# Mutating a minibinder against a DUF1893 protein

The target is a DUF1893 domain-containing protein from the Parcubacteria group: MDLQYFVDKKLTFVLIKRNRVIYKSKKQRLAPLLFCLGKYKAQMRGATVFDKVVGRAAALLLVYGGVKKVMAPLISRGALAILKRGGAEVEYGERVENILNRLGDDLCSMEKLSQGKNAFKFAKIMKIRYNISRRKDSSRLAKIIKGQESADFYLIGSKIWLKAEVAK

The starting minibinder is: MRFIILNTLNPPEFFAAVAIFIAYVIYYLIYQPPISSSRRRQIIEILEAMLRQLREQRRDGRLSRKERKEARRLEKEIRQLIEVLREL

Predicted complex (target, then binder):
């Protein structure tokens, strides 16, 4: 598989190990990469990854996963540096300065989230965030807190207190 | 305004409170850096109290298999988050 085939098939992510396709996806952003870091953790080490858009956030996660080679139609300058410093081979189509939001006036939310973090710290935060975001919670408390702007947590004595506004 | 002592909640509600607090902590780490040393310490103390409560609930023996698995998962996430916070 090469970059042209990847683009022509409109894929967003492919994981290849020992000349076998382990996983492929058309899902957007970091979802396929985070999925693979959970499910295919062992296979990611020394693997080849095709990823449609590689910014700093993706690069940190790819380094954390131990990926050997990255094939990217679009890569940011910072991402390229991160991948090379992490020991990955990189082939790319287009290099840009930054990965921007859809308006083109600021960094995309994932690039902002990655700033100031090394691969280990960013990966840990993103894995926790991913696991929490997939949690389905219909409890009465969760619904109350989700509807509040001023829910606060305190430790008083040995007890954990929640201060929350009561809906009118 | 309402104050709720989370330690008195049944396990599914306590798990929800833990998950929500973890989400808030991650939000602050991402969107409102830098966190003061005082605030970071307070967050760690709350996370440690949550960890103790989850362990106590598991020792109590009243958790279902599904709840026990969920408690263990939350404990792991809390430990990892504390590690991240201490390295700031």
């Amino acid at each position: 598989m090469d970059l042209q085939y990847f683009v022509d098939k409109k894929l967003t992510f492919v994981l290849i190990k020992r000349n076998r396709v382990i996983y492929k996806s058309k899902k957007q952003r970091l979802a396929p990469l985070l999925f693979c870091l959970g499910k295919y953790k062992a296979q990611m080490r020394g693997a080849t990854v095709f990823d449609k858009v590689v910014g700093r956030a993706a690069a940190l996660l790819l380094v954390y996963g131990g990926v050997k080679k990255v094939m990217a139609p679009l890569i940011s300058r910072g991402a390229l540096a991160i991948l090379k410093r992490g020991g990955a081979e990189v082939e790319y189509g287009e290099r840009v300065e930054n990965i921007l939001n859809r308006l083109g006036d600021d960094l995309c939310s994932m690039e902002k989230l990655s700033q100031g973090k090394n691969a280990f710290k960013f990966a840990k935060i993103m894995k926790i965030r991913y696991n929490i975001s997939r949690r389905k919670d219909s409890s009465r408390l969760a619904k109350i807190i989700k509807g509040q702007e001023s829910a606060d947590f305190y430790l008083i004595g040995s007890k954990i207190w929640l201060k929350a506004e009561v809906a009118k | 305004m309402r104050f709720i002592i989370l330690n008195t909640l049944n396990p599914p509600e306590f798990f929800a409170a833990v998950a929500i607090f973890i989400a808030y902590v991650i939000y602050y780490l991402i969107y409102q850096p830098p966190i003061s040393s005082s605030r970071r310490r307070q967050i760690i103390e709350i996370l440690e109290a949550m960890l103790r409560q989850l362990r106590e609930q598991r020792r109590d023996g009243r958790l279902s298999r599904k709840e026990r698995k969920e408690a263990r998962r939350l404990e792991k996430e809390i430990r990892q988050l504390i590690e991240v916070l201490r390295e700031l």

All structures and binding changes here are computed predictions, not laboratory measurements.

## Q80D+E83D

In the binder's third helix, Gln80 grazes target Lys124 and Ile128, while Glu83 has no stable contact. How does predicted affinity change when both become aspartate?

It rises, and this mutant replaces the starting design as the reference, on which further mutations are made. Both aspartates form salt bridges with target Lys124, and binder Leu81 gains contact with target Ile128. Charge pairing probably explains the gain, though neither mutation is tested alone.

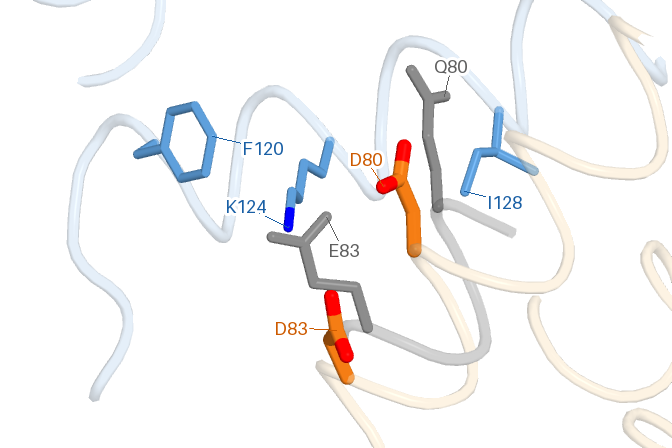
Q80D+E83D near target Phe120, Lys124 and Ile128, with old side chains gray, new ones orange and target residues blue. Each close-up shows one of several predicted models, with close polar atoms joined by dashes; the text follows the consensus of the predictions, so the two can differ.

## L6M+I22W

Binder loop residue Leu6 lies against target Phe153, Ile160 and Leu162, sharing a backbone hydrogen bond with Ile160. Ile22, in the first helix, touches target Ile132. What is the expected effect of L6M+I22W?

Binding is expected to diminish sharply, so the reference stays. The mutant cannot be placed reliably on the target. Methionine may fit the hydrophobic patch less well, or tryptophan may crowd the target helix.

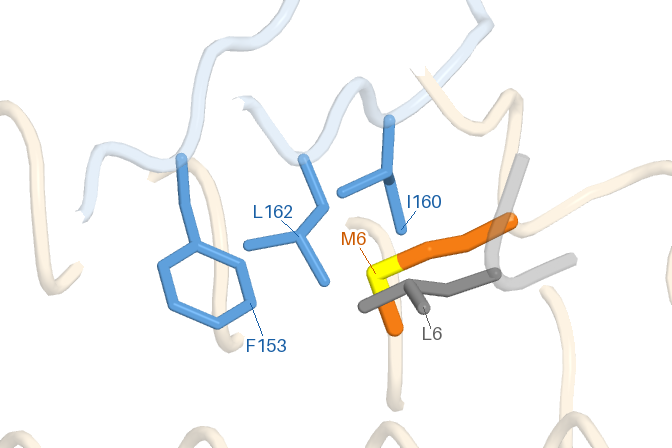
L6M beside target Phe153, Ile160 and Leu162.

## I5M+I22T

Ile5, on the binder's strand, rests on target Lys159 and Trp161, and binder Ile22 meets target Ile132. Is I5M+I22T likely to hurt the interaction?

Yes, it is predicted to, and the reference stands. Met5 keeps both partners, but Thr22 only brushes Ile132, and binder Glu70 loses its salt bridge to target Arg135. Reduced hydrophobic packing by the smaller, polar threonine is one plausible cause.

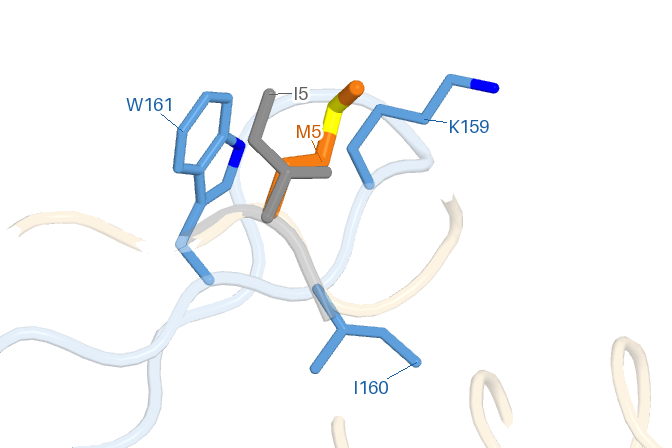
I5M beside target Lys159, Ile160 and Trp161.

## R2K+N7I

On the binder's strand, Arg2 pairs with the backbone of target Ala164 and touches Val166. In the following loop, Asn7 contacts target Lys159 and hydrogen-bonds to the Ile160 backbone. Does R2K+N7I raise binding?

It doesn't; predicted binding is about flat, and neither mutation is kept. Lys2 preserves the backbone pairing, while Ile7 makes no lasting contact. Packing is both gained and lost elsewhere, perhaps evening out.

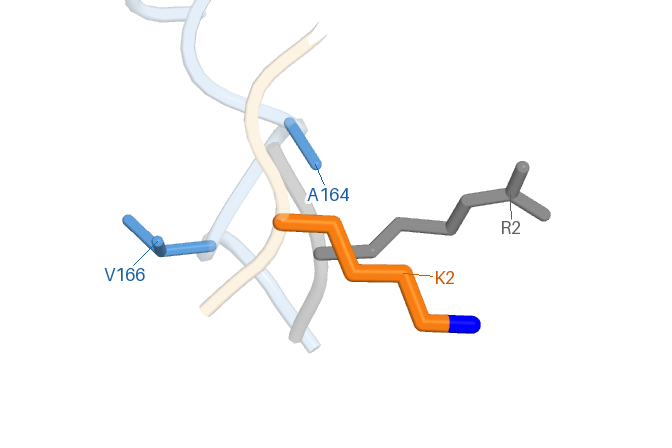
R2K beside target Ala164 and Val166.

## I26M+V84D

Ile26, in the binder's first helix, sits against target Ile128 and Arg129. Val84, in the third, meets target Lys121 and Ile125. Is the binder improved by I26M+V84D?

It appears not; predicted binding worsens greatly, with no dependable bound arrangement, and the reference remains. Pressing a charged aspartate against hydrophobic Ile125 could be costly despite the nearby lysine, although Met26 may also contribute.

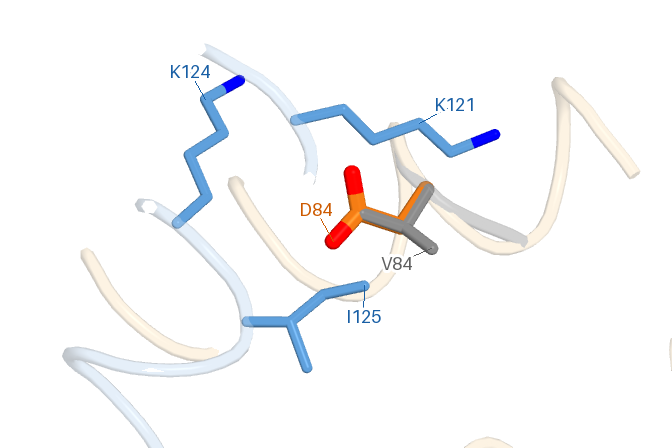
V84D, overlaid on the reference pose, near target Lys121, Lys124 and Ile125.

## Y24Q+K76E

Tyr24, in the binder's first helix, touches target Ala151 and hydrogen-bonds to its backbone. Lys76, in the third, has no regular partner. What happens to predicted affinity with Y24Q+K76E?

Predicted affinity rises, and both mutations enter the reference. Gln24 keeps the hydrogen bond and contacts target Phe153. Glu76 finds no partner, but neighboring Glu77 gains a salt bridge to target Arg135, and binder Ile26 adds target Ile125 and Ile132. A better fit at position 24 or more negative charge near the basic target helix could be responsible.

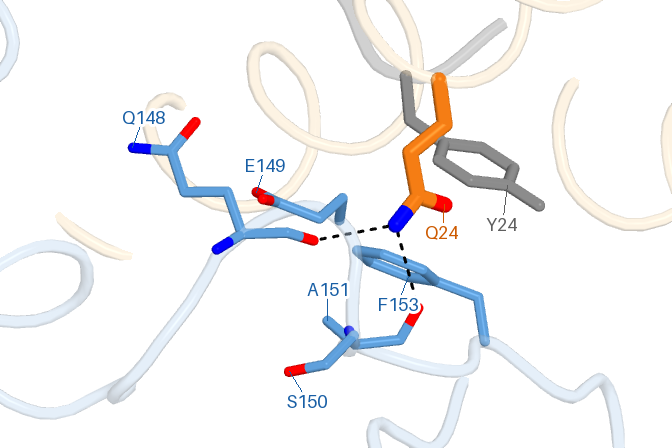
Y24Q near target Gln148, Ala151 and Phe153.

## A23R+Q32F

Ala23, in the binder's first helix, touches target Ile132, whereas loop residue Gln32 has no consistent contact. What effect should A23R+Q32F have?

It is expected to diminish binding and is set aside. Arg23 touches Ile132 and hydrogen-bonds to its backbone, while Phe32 stays unengaged. Binder Ile22 replaces Ile26 against Ile132, suggesting that the long arginine disturbs the packing between helices.

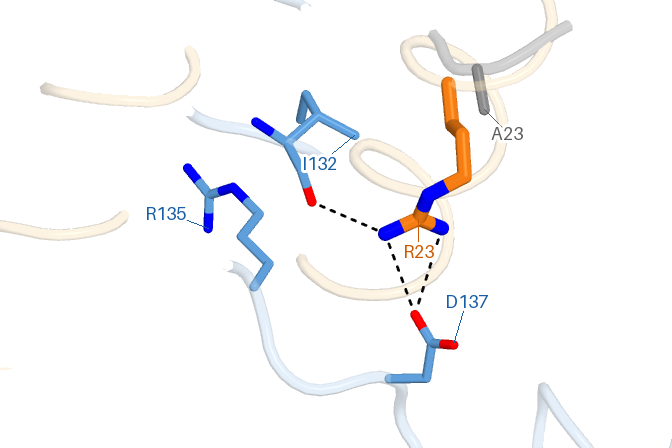
A23R near target Ile132, Arg135 and Asp137.

## A16Y+I26W

In the binder's first helix, Ala16 skims target Ser139, and Ile26 nestles among target Ile125, Ile128, Arg129 and Ile132. Would A16Y+I26W hurt the interaction?

Yes, the prediction is that it suffers badly, leaving the reference unchanged. No trustworthy complex emerges. Either large aromatic ring might hold this helix away from the target.

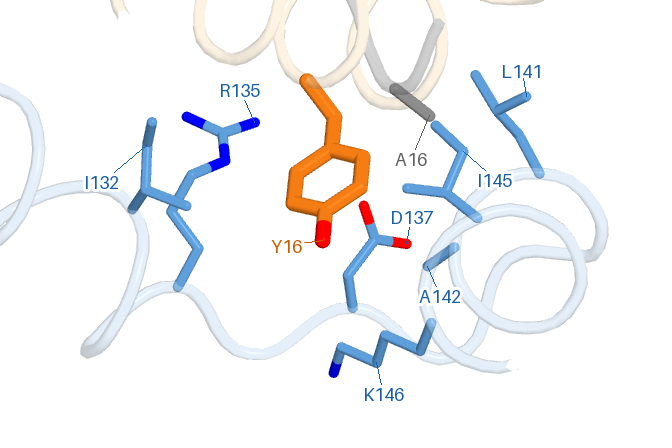
A16Y near target Arg135, Leu141, Ala142 and Ile145.

## R2Y+F21M+V84D

Binder Arg2 contacts target Ala164 and Val166, first-helix Phe21 leans on target Phe153, and Val84 meets target Lys121, Lys124 and Ile125. Does R2Y+F21M+V84D strengthen binding?

It doesn't; modelled binding drops steeply, the binder's placement becomes uncertain, and the reference holds. A second large loss involving V84D casts suspicion on that aspartate. Still, losing the aromatic pairing at position 21 or adding Tyr2 could also matter.

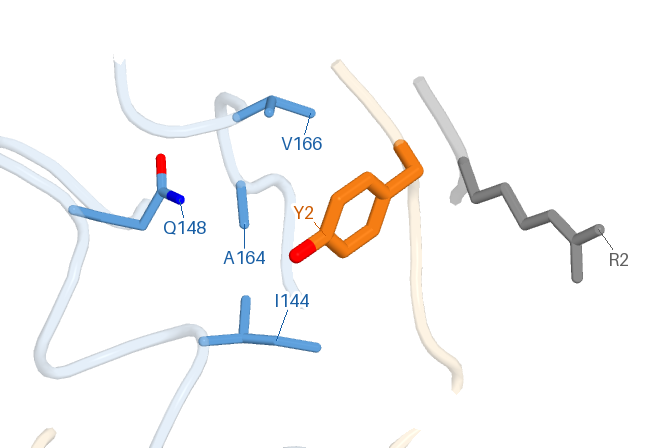
R2Y near target Ile144, Gln148, Ala164 and Val166.

## M1S+I5N+I20L

The binder's terminal Met1 touches target Lys163 and Glu165, Ile5 touches target Lys159 and Trp161, and first-helix Ile20 touches target Ile145 and Phe153. Does M1S+I5N+I20L improve the binder?

Apparently not; predicted binding hardly changes, so the reference is retained. Ser1 hydrogen-bonds to Glu165, Asn5 keeps only Trp161, and Leu20 preserves both hydrophobic contacts. Leucine seems a fair substitute, and the new bond may offset lost packing.

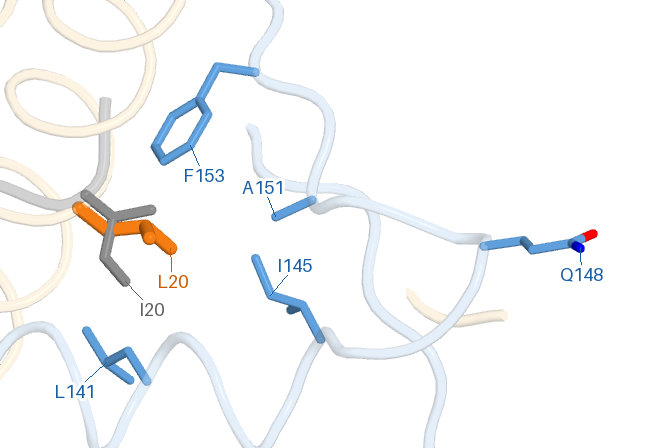
I20L near target Leu141, Ile145 and Phe153.

## F3M+E77K

Phe3, on the binder's strand, lies against target Trp161 and Lys163. Third-helix Glu77 touches target Ile128, hydrogen-bonds to Asn131 and forms a salt bridge with Arg135. How does predicted affinity respond to F3M+E77K?

It falls a long way, and both mutations are dropped. Met3 keeps the same partners. Lys77 touches target Asn131 and Ile132 but loses both polar interactions, making charge reversal near Arg135 the likelier cause.

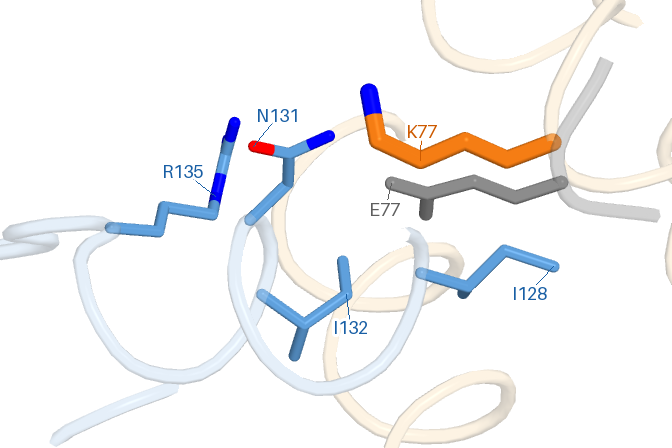
E77K near target Ile128, Asn131, Ile132 and Arg135.

## F3W+I26T+E70D

Binder Phe3 rests on target Trp161 and Lys163, and Ile26 on target Ile125, Ile128, Arg129 and Ile132. Third-helix Glu70 now lacks a steady partner. What is expected from F3W+I26T+E70D?

It is expected to enhance binding, and this mutant becomes the reference. Trp3 additionally reaches target Tyr154, Thr26 keeps every partner except Ile125, and Asp70 remains free. The broader ring at position 3 plausibly helps, though its contribution is not isolated.

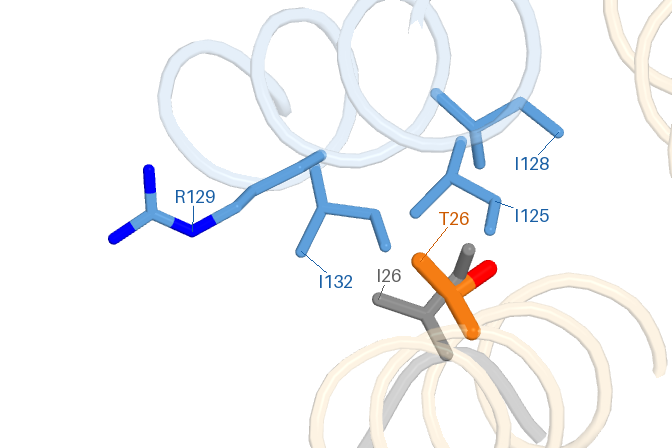
I26T among target Ile125, Ile128, Arg129 and Ile132.

## M1S+E13D+E45D

Binder Met1 contacts target Lys163, Ala164 and Glu165. First-helix Glu13 grazes target Arg140, Leu141 and Ile144, and second-helix Glu45 grazes target Leu155. Is M1S+E13D+E45D likely to do harm?

No, the predicted interaction stays about the same, and the reference is unchanged. Ser1 hydrogen-bonds to target Glu165 and Asp13 to target Ser139, while Asp45 remains marginal. Such bonds may gain little because they replace bonds to water.

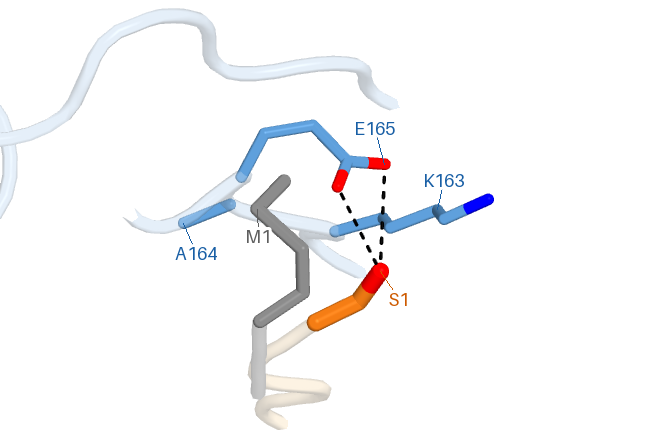
M1S beside target Lys163, Ala164 and Glu165.

## E77A+D80N+E87S

Along the binder's third helix, Glu77 and Asp80 form salt bridges with target Arg135 and Lys124, respectively, and Glu87 touches target Phe120. Does E77A+D80N+E87S raise binding?

It doesn't; it lowers predicted binding, so the reference keeps its acids. Ala77 scarcely reaches target Ile128, Asn80 touches Lys124 without pairing charges, and Ser87 hydrogen-bonds to target Lys121. That bond probably cannot compensate for the lost salt bridges.

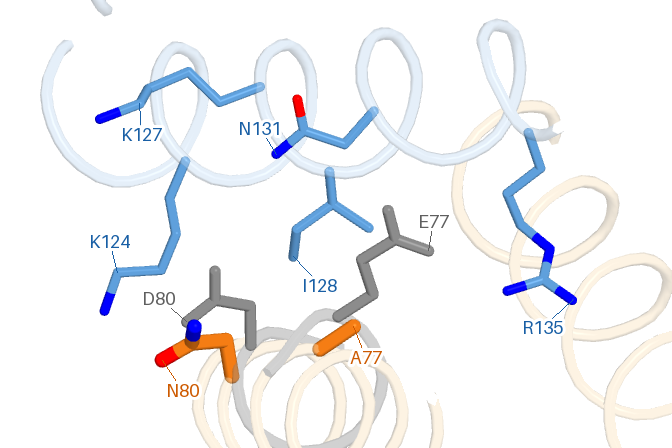
E77A+D80N near target Lys124, Ile128, Asn131 and Arg135.

## M1S+R2K+Q32D

Binder Met1 lies along target Lys163 to Glu165, Arg2 contacts target Ala164 and Val166, and loop residue Gln32 now touches target Lys117. Is the binder improved by M1S+R2K+Q32D?

It appears so; predicted binding strengthens, and all three mutations are kept. Asp32 forms salt bridges with target Lys117 and Lys121, Ser1 hydrogen-bonds to Glu165, and Lys2 holds its backbone pairing. Binder Glu13 also gains hydrogen bonds to the backbone of target Arg140 and Leu141. Since M1S and R2K each appear in mutants with little effect, Asp32 is the likeliest contributor, though it is never tested alone.

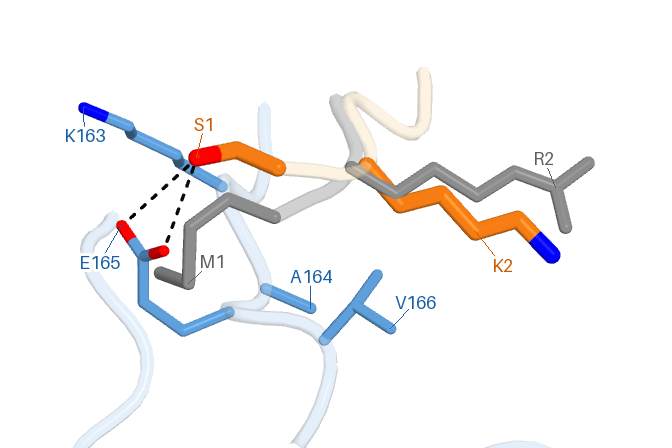
M1S+R2K beside target Lys163, Ala164, Glu165 and Val166.

## What this target wants from a binder

The best design carries M1S+R2K+F3W+Y24Q+I26T+Q32D+E70D+K76E+Q80D+E83D and is predicted to bind far better than the start: SKWIILNTLNPPEFFAAVAIFIAQVTYYLIYDPPISSSRRRQIIEILEAMLRQLREQRRDGRLSRKERKDARRLEEEIRDLIDVLREL

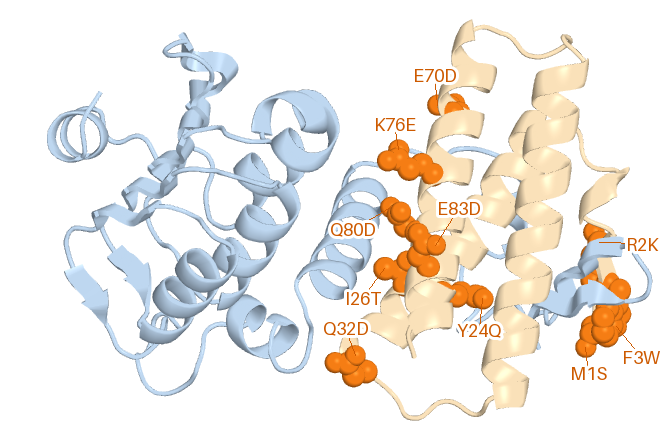
The final complex, with the target pale blue, the binder pale orange and mutated side chains as orange spheres.

The predictions favor backbone pairing between binder positions 2, 4 and 6 and target Ala164, Leu162 and Ile160, with a large aromatic at position 3 against target Tyr154 and Trp161. Hydrophobic binder residues Leu6, Ile20, Phe21, Ile46 and Met50 gather around target Phe153, while Gln24 hydrogen-bonds to the target backbone nearby.

Facing the target's basic surface, they favor acids at binder position 32 for Lys117 and Lys121, at 77 for Arg135, and at 80 and 83 for Lys124. Compact side chains, such as binder Ala23, Thr26 and Val84, suit the neighboring target isoleucines.

Because mutations come in groups, the cautions are inferences. The predictions argue against bulky replacements at binder positions 16, 22, 23 and 26, methionine at 6 or 21, aspartate at 84, and removing or reversing the charges that form the third helix's salt bridges.